# Fitting a minibinder to cytochrome c-554

How do you get a small protein to grip a surface that mixes long, charged side chains with glycines that have no side chain at all? That was our problem on cytochrome c-554 from Litoreibacter, at a largely helical site where lysines and arginines lay among small, nonpolar and acidic residues.

Here was the target: MKLTRVLATAGLAAGLISTMAFADGHNLPAEVKARNGLMANYSLYLGILGDMAKGEREYNEDLALTAAKNLAAFAATDQSLLWPEGTDTMSIDGTRALPKIWEDRADFDAKADDLDKAASAMAQVTDIDLEAIQVSMKDLGGACSACHKPYREPE

And here was the starting binder, 68 residues long: MEYFIFHPKSPKEQLEIYLKALKENPELAEEIKKNFEDMEGYFYGIYDDPDKAEKEFEEMKKKFEENQ

Every structure and every verdict on binding came from prediction, with nothing measured. A script chose the substitutions, and each round was built on the best design so far and compared with it.

## Round 1: H7Y

We began with H7Y, at a loop histidine that had no lasting contact with the target. In this variant, the predicted interaction was strengthened, and the substitution was kept. Y7 lay against the target's Q134, while the binder's P50 loosened its hold on target residues H148 and R152. The larger ring probably reached surface that histidine could not.

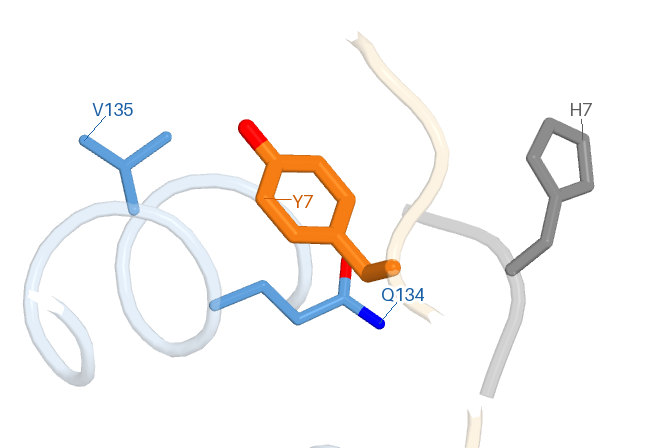
H7Y near Q134 and V135, with the old side chain gray, the new one orange and target residues blue. Dashes in these pictures mark polar contacts in a single prediction; the description keeps to bonds found in a majority of the models.

## Round 2: I46E/E54D

Next came I46E/E54D. In helix 2, I46 touched the target's G50, K54 and M137, with a backbone hydrogen bond to K54; in helix 3, E54 grazed the target's K149. Per the model, binding moved sharply downward, and the pair was dropped. No reliable placement emerged. A charge against nonpolar surface may have been costly, though neither change was isolated.

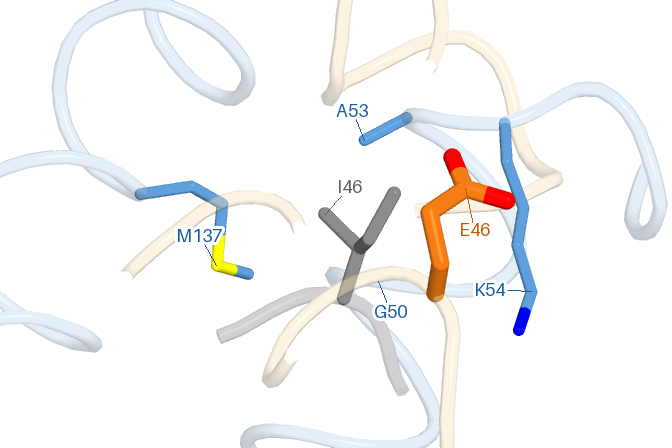
I46E laid onto the earlier pose, near target residues G50, K54 and M137.

## Round 3: I5Y/N25D/P50Y

I5Y/N25D/P50Y changed two loop residues without steady target contacts and a helix 3 proline that brushed the target's R152. For predicted binding, this made the binder superior to the best design so far, and all three stayed. Only Y50 found a partner, the target's H148. That made it the likeliest contributor, without proving it.

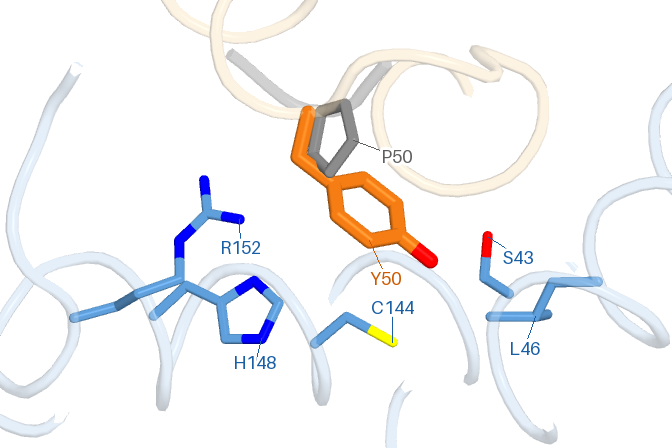
P50Y near target residues C144, H148 and R152.

## Round 4: M39L

M39L replaced a helix 2 methionine that just reached the target's K138. Modelled recognition of the target was poorer, so methionine stayed. L39 held no steady contact, although the binder's E54 settled against the target's K149. Those small changes did not clearly explain the result.

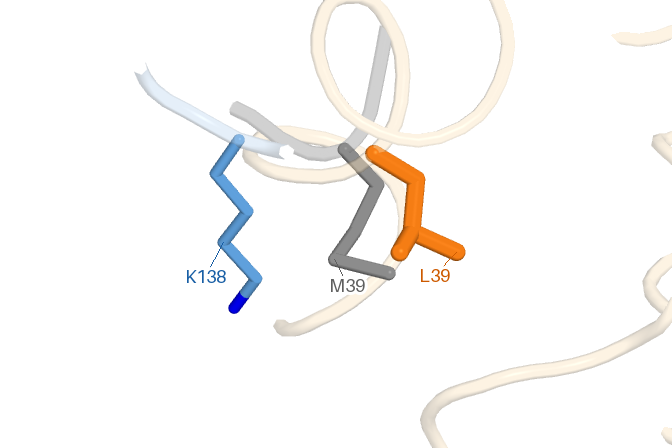
M39L beside the target's K138.

## Round 5: F4Y/M39Y/I46D

Now consider F4Y/M39Y/I46D. Loop residue F4 had no steady partner, M39 grazed the target's K138, and I46 rested on its G50 and K54. Our calculations indicated that the trio strongly disfavored complex formation, and it was discarded. The model could not place the binder with confidence. Again an acid at position 46 was a suspect, and again it had company.

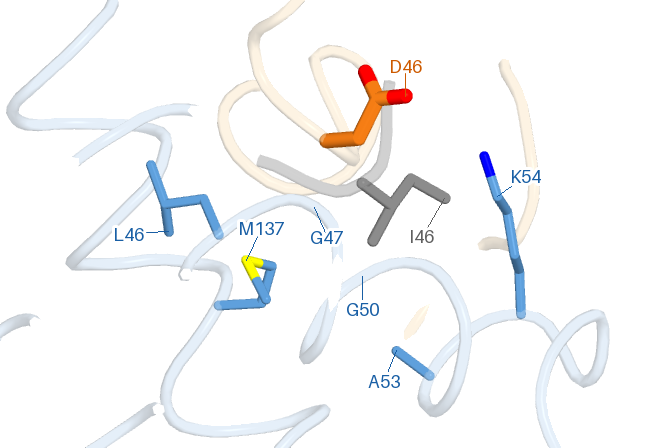
I46D laid onto the earlier pose, near target residues G50, K54 and M137.

## Round 6: M39L/D48G

M39L/D48G altered the methionine near the target's K138 and a loop aspartate close to the target's D51. The predicted interaction was strengthened, and both were carried forward. G48 made a backbone hydrogen bond to the target's S43, and L39 had no steady partner. The binder's Y50 gained target residues C144 and S145, and its E58 paired with K149, while its Y44 and I46 shed some contacts.

Remember that M39L alone had hurt, so the credit pointed to D48G. Removing one of two neighboring negative charges probably relieved repulsion, and glycine may also have suited the loop's shape.

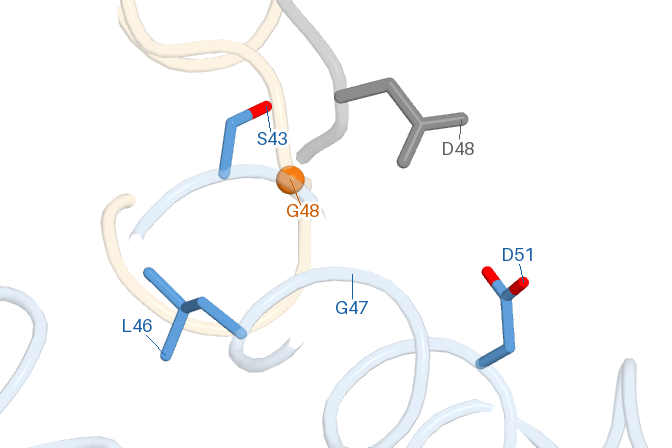
D48G near target residues S43, G47 and D51.

## Round 7: I46V/Y50P

With I46V/Y50P, we changed the isoleucine on the target's K54 and M137 and the tyrosine across its C144, S145, H148 and R152. Per the model, binding moved downward, and neither was kept. V46 retained its partners, but P50 reached only H148 and R152. Despite new contacts from binder residues 7, 10 and 11, the lost ring may have tipped the balance.

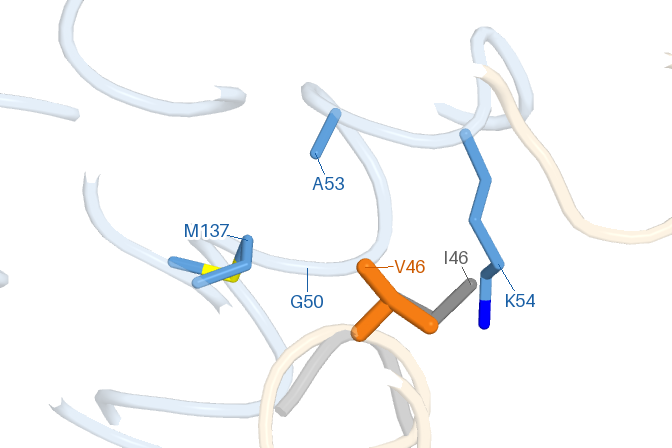
I46V near target residues K54 and M137.

## Round 8: Y7T/Y44Q

Y7T/Y44Q replaced two tyrosines: Y7 on the target's Q134 and V135, and Y44, in helix 2, on its G141 and S145. The result was predicted to be far inferior to the best design so far and was set aside. No dependable complex emerged. Smaller polar side chains presumably covered less surface, but we could not divide the blame.

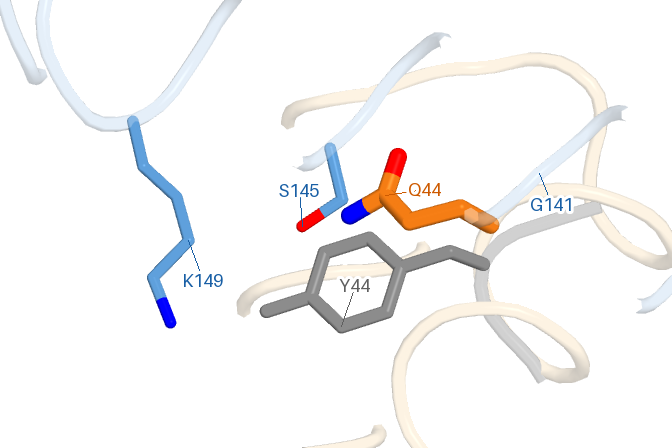
Y44Q near target residues G141, S145 and K149.

## Round 9: Y7F/Y50P

Y7F/Y50P involved the ring on the target's Q134 and V135 and the ring around its H148. Computed recognition was poorer, and both tyrosines stayed. F7 kept the same partners, whereas P50 missed the target's C144 and S145, and the binder's E58 lost its salt bridge. The contacts suggested proline as the cause, without isolating it.

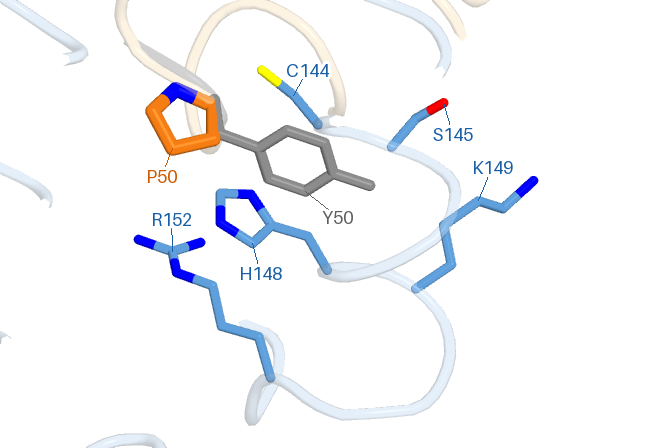
Y50P near target residues C144, S145, H148 and R152.

## Round 10: G41Y/G48N/Y50N

Then came G41Y/G48N/Y50N. In helix 2, G41 skimmed the target's M137, K138, G141 and G142; G48 bonded to its S43, and Y50 covered the patch around its H148. Our calculations indicated that these changes strongly disfavored complex formation, and none survived. Y41 met the target's K138 and G142, and N48 its S43 and G47, but N50 hardly reached the surface. Either that loss or crowding at the former glycines could have been responsible.

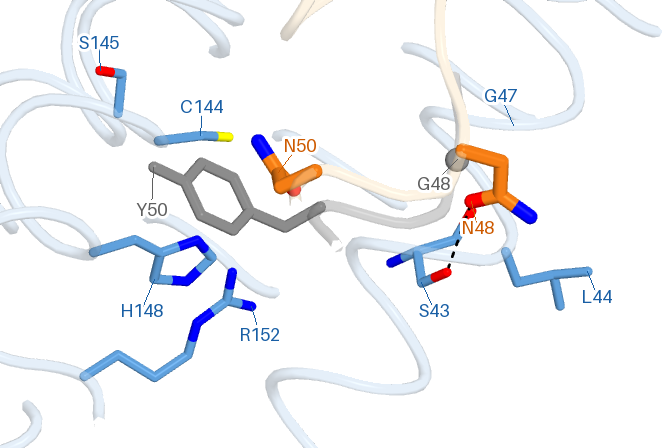
Y50N and G48N near target residues S43, G47, C144, H148 and R152.

## Round 11: E40A

What about E40A? This helix 2 glutamate formed a salt bridge with the target's K149. The predicted interaction was greatly weakened, so glutamate remained. A40 had no steady partner, the binder shifted, and its E58 also lost hold of K149. The charge pair had probably helped to position the whole binder.

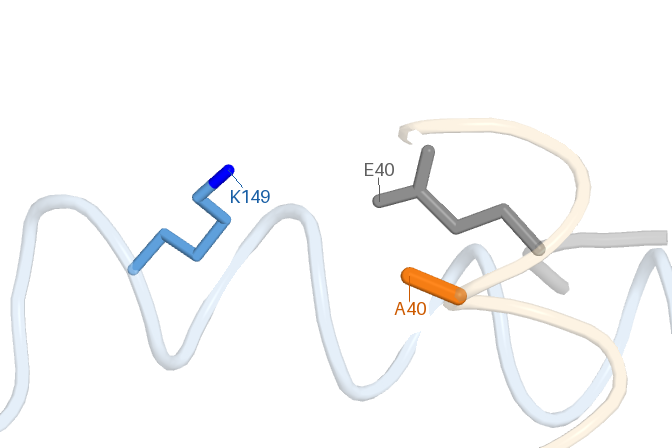
E40A beside the target's K149.

## Round 12: F57Y

F57Y added a hydroxyl to a helix 3 ring with no lasting target contact. Per the model, binding moved upward, and this became the best design so far. Y57 also stayed off the target. Elsewhere, the binder's L39 gained the target's K138, and its Y50 lost C144. The contacts offered no clear explanation, and the effect may have been indirect.

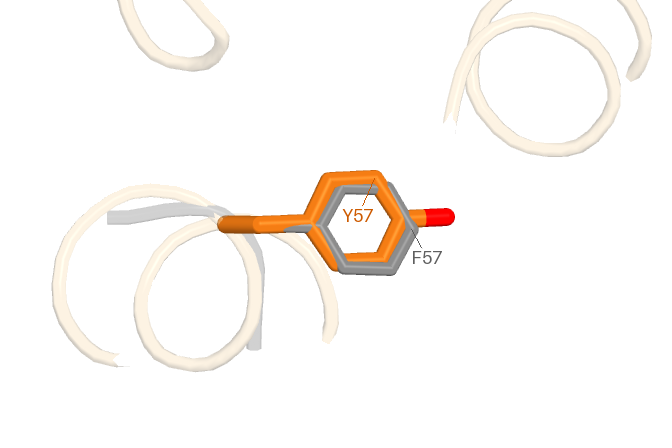
F57Y, with no target residue close enough to be drawn.

## Round 13: G48Y

G48Y put a ring on the loop residue whose backbone bonded to the target's S43. In predicted binding, this variant was far inferior and was dropped. Yet Y48 kept the bond and lay against the target's S43, L46 and G47. Meanwhile, the binder's Y7 lost the target's V135, and its L39 lost K138. Added bulk here may have disturbed the fit elsewhere.

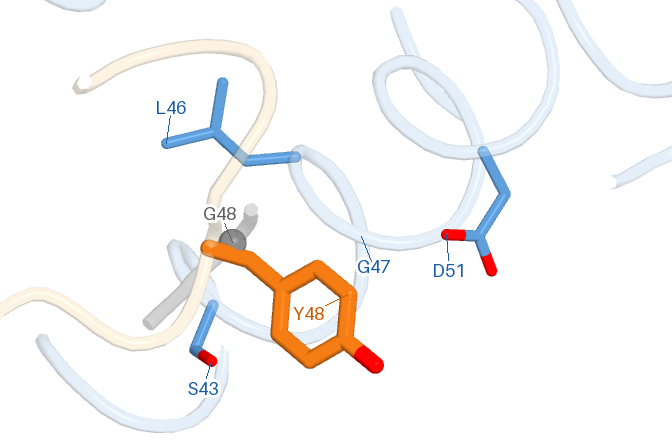
G48Y near target residues S43, L46 and G47.

## Round 14: Y50P

Y50P now came alone, replacing the tyrosine on the target's S145, H148 and R152. Modelled recognition was much poorer, and tyrosine was retained. P50 kept H148 and R152 but missed S145. This time we could assign the effect to position 50, where the broad ring probably covered the patch better than compact proline.

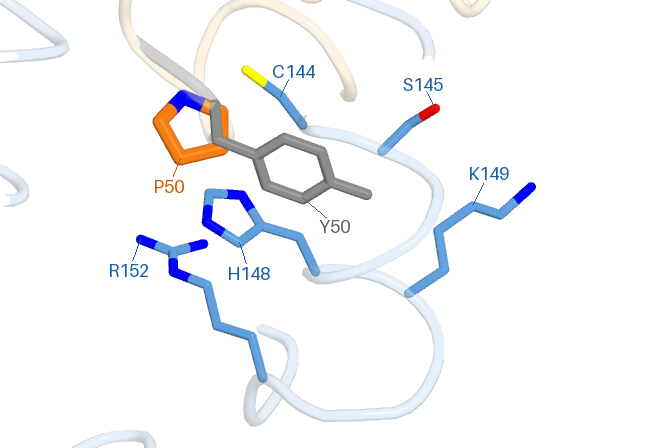
Y50P near target residues S145, H148 and R152.

## Round 15: Y7F/E40W

Y7F/E40W changed the tyrosine on the target's Q134 and V135 and the glutamate paired with its K149. Our calculations indicated that this strongly disfavored complex formation, and it was discarded. F7 held its contacts, but W40 only brushed the target's S145, and the binder's G48 lost its hydrogen bond. Given E40A, the missing salt bridge seemed the likeliest cause.

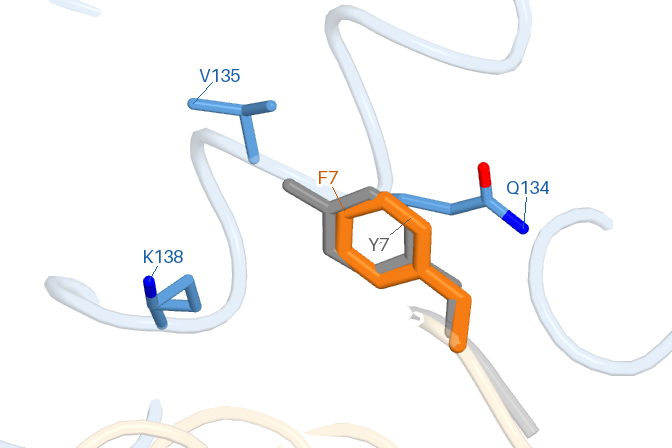
Y7F near target residues Q134, V135 and K138.

## Round 16: Y7T

Y7T on its own replaced the ring lying on the target's Q134 and V135. The predicted interaction was greatly weakened, and tyrosine stayed. T7 scarcely reached Q134, and the binder's L39 and Y42 both came off the target's K138. Threonine was probably too short to support this end of the interface.

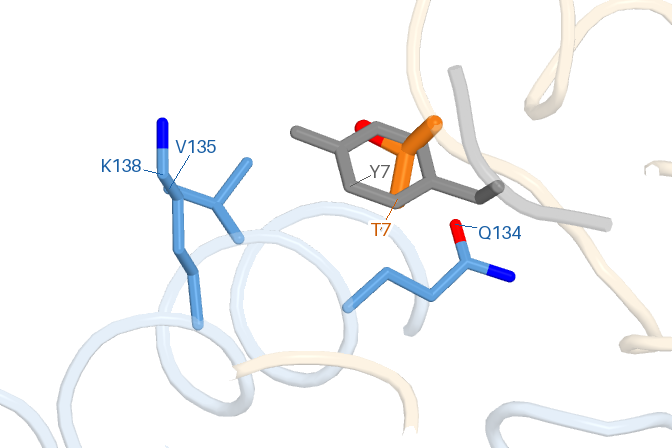
Y7T near target residues Q134, V135 and K138.

## Round 17: Y7F/E40K/Y50P

Y7F/E40K/Y50P changed the residues facing, respectively, the target's Q134 and V135, its K149, and its H148 patch. Per the model, binding moved steeply downward, and nothing was kept. F7 had no steady contact, K40 merely grazed the target's S145, and P50 lost S145. Lysine may have repelled K149, but proline alone had already brought a large predicted loss.

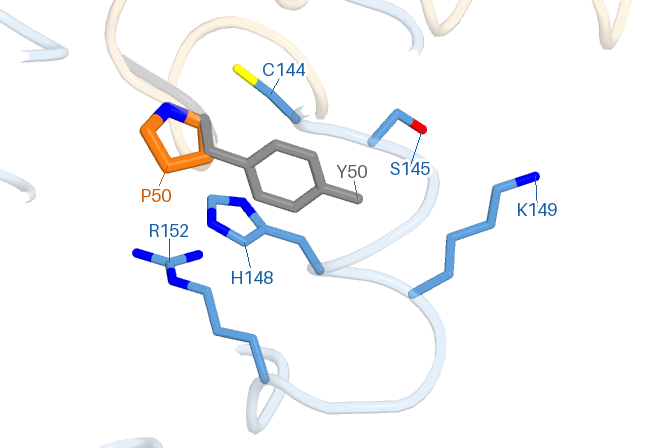
Y50P near target residues S145, H148, K149 and R152.

## Round 18: Y50A/D51E

Y50A/D51E altered neighbors in helix 3. Y50 covered the target's S145, H148 and R152, while the binder's D51 formed salt bridges with target residues R96 and R152, close to the acidic E155. Expected binding was far inferior to that of the best design so far, and the pair was dropped. A50 touched only H148, and E51 stayed by R96 and E155 but lost R152. Either loss could have mattered.

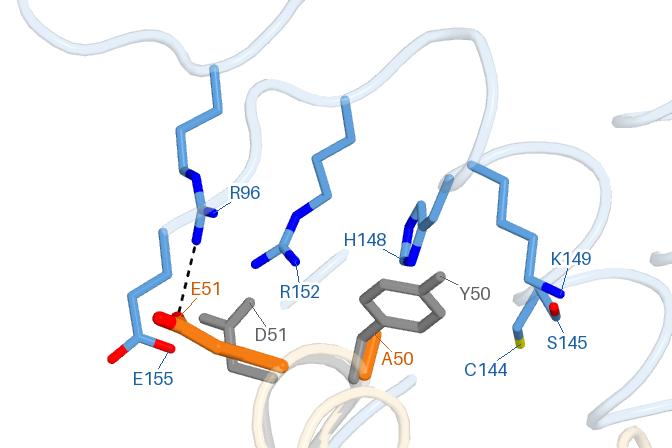
D51E and Y50A near target residues R96, H148, R152 and E155.

## Round 19: G45T

G45T replaced a helix 2 glycine in light contact with the target's L46, M137 and G141. Predicted recognition was much poorer, and glycine remained. The model found no trustworthy bound arrangement. The helix probably approached too closely here to leave room for a branched side chain.

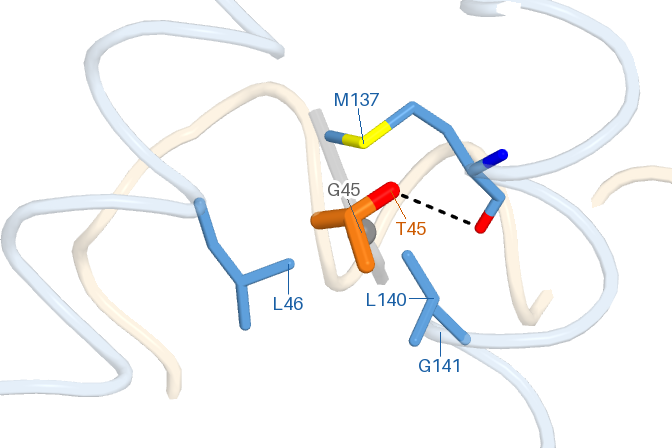
G45T near target residues L46, M137, L140 and G141.

## What the target asked of a binder

The overall best came from round 12. It carried I5Y/H7Y/N25D/M39L/D48G/P50Y/F57Y and was predicted to bind far better than the start, with a confidently modelled interface.

Here was its sequence: MEYFYFYPKSPKEQLEIYLKALKEDPELAEEIKKNFEDLEGYFYGIYGDYDKAEKEYEEMKKKFEENQ

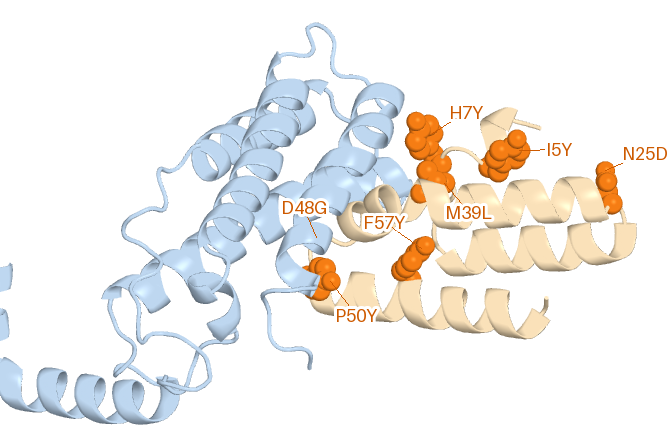
The final complex, with the target pale blue, the binder pale orange and side chains that differ from the start as orange spheres.

So what should you take away? The predictions favored large rings at two binder positions: Y7 against the target's Q134 and V135, and Y50 across its S145, H148 and R152. They also favored an acid at position 40, facing the target's K149. Single substitutions supported all three, although the role of the Y7 hydroxyl remained unsettled.

In helix 2, the favored design laid Y42 on the target's Q134, M137 and K138, Y44 on its G141 and S145, and nonpolar I46 on its K54 and M137. From helix 3, the binder's D51 bridged the target's R96 and R152. Here our evidence was softer, since Y42 was never varied and the others changed only in combination. Y57 was favored too, without any direct contact.

Finally, the predictions favored glycine at binder positions 45 and 48, and possibly 41. They argued against adding bulk there, shrinking the rings at 7 and 50, or removing the charge at 40. They also disfavored an acid at 48, near the target's D51, and probably one at 46, where a nonpolar side chain appeared to fit best.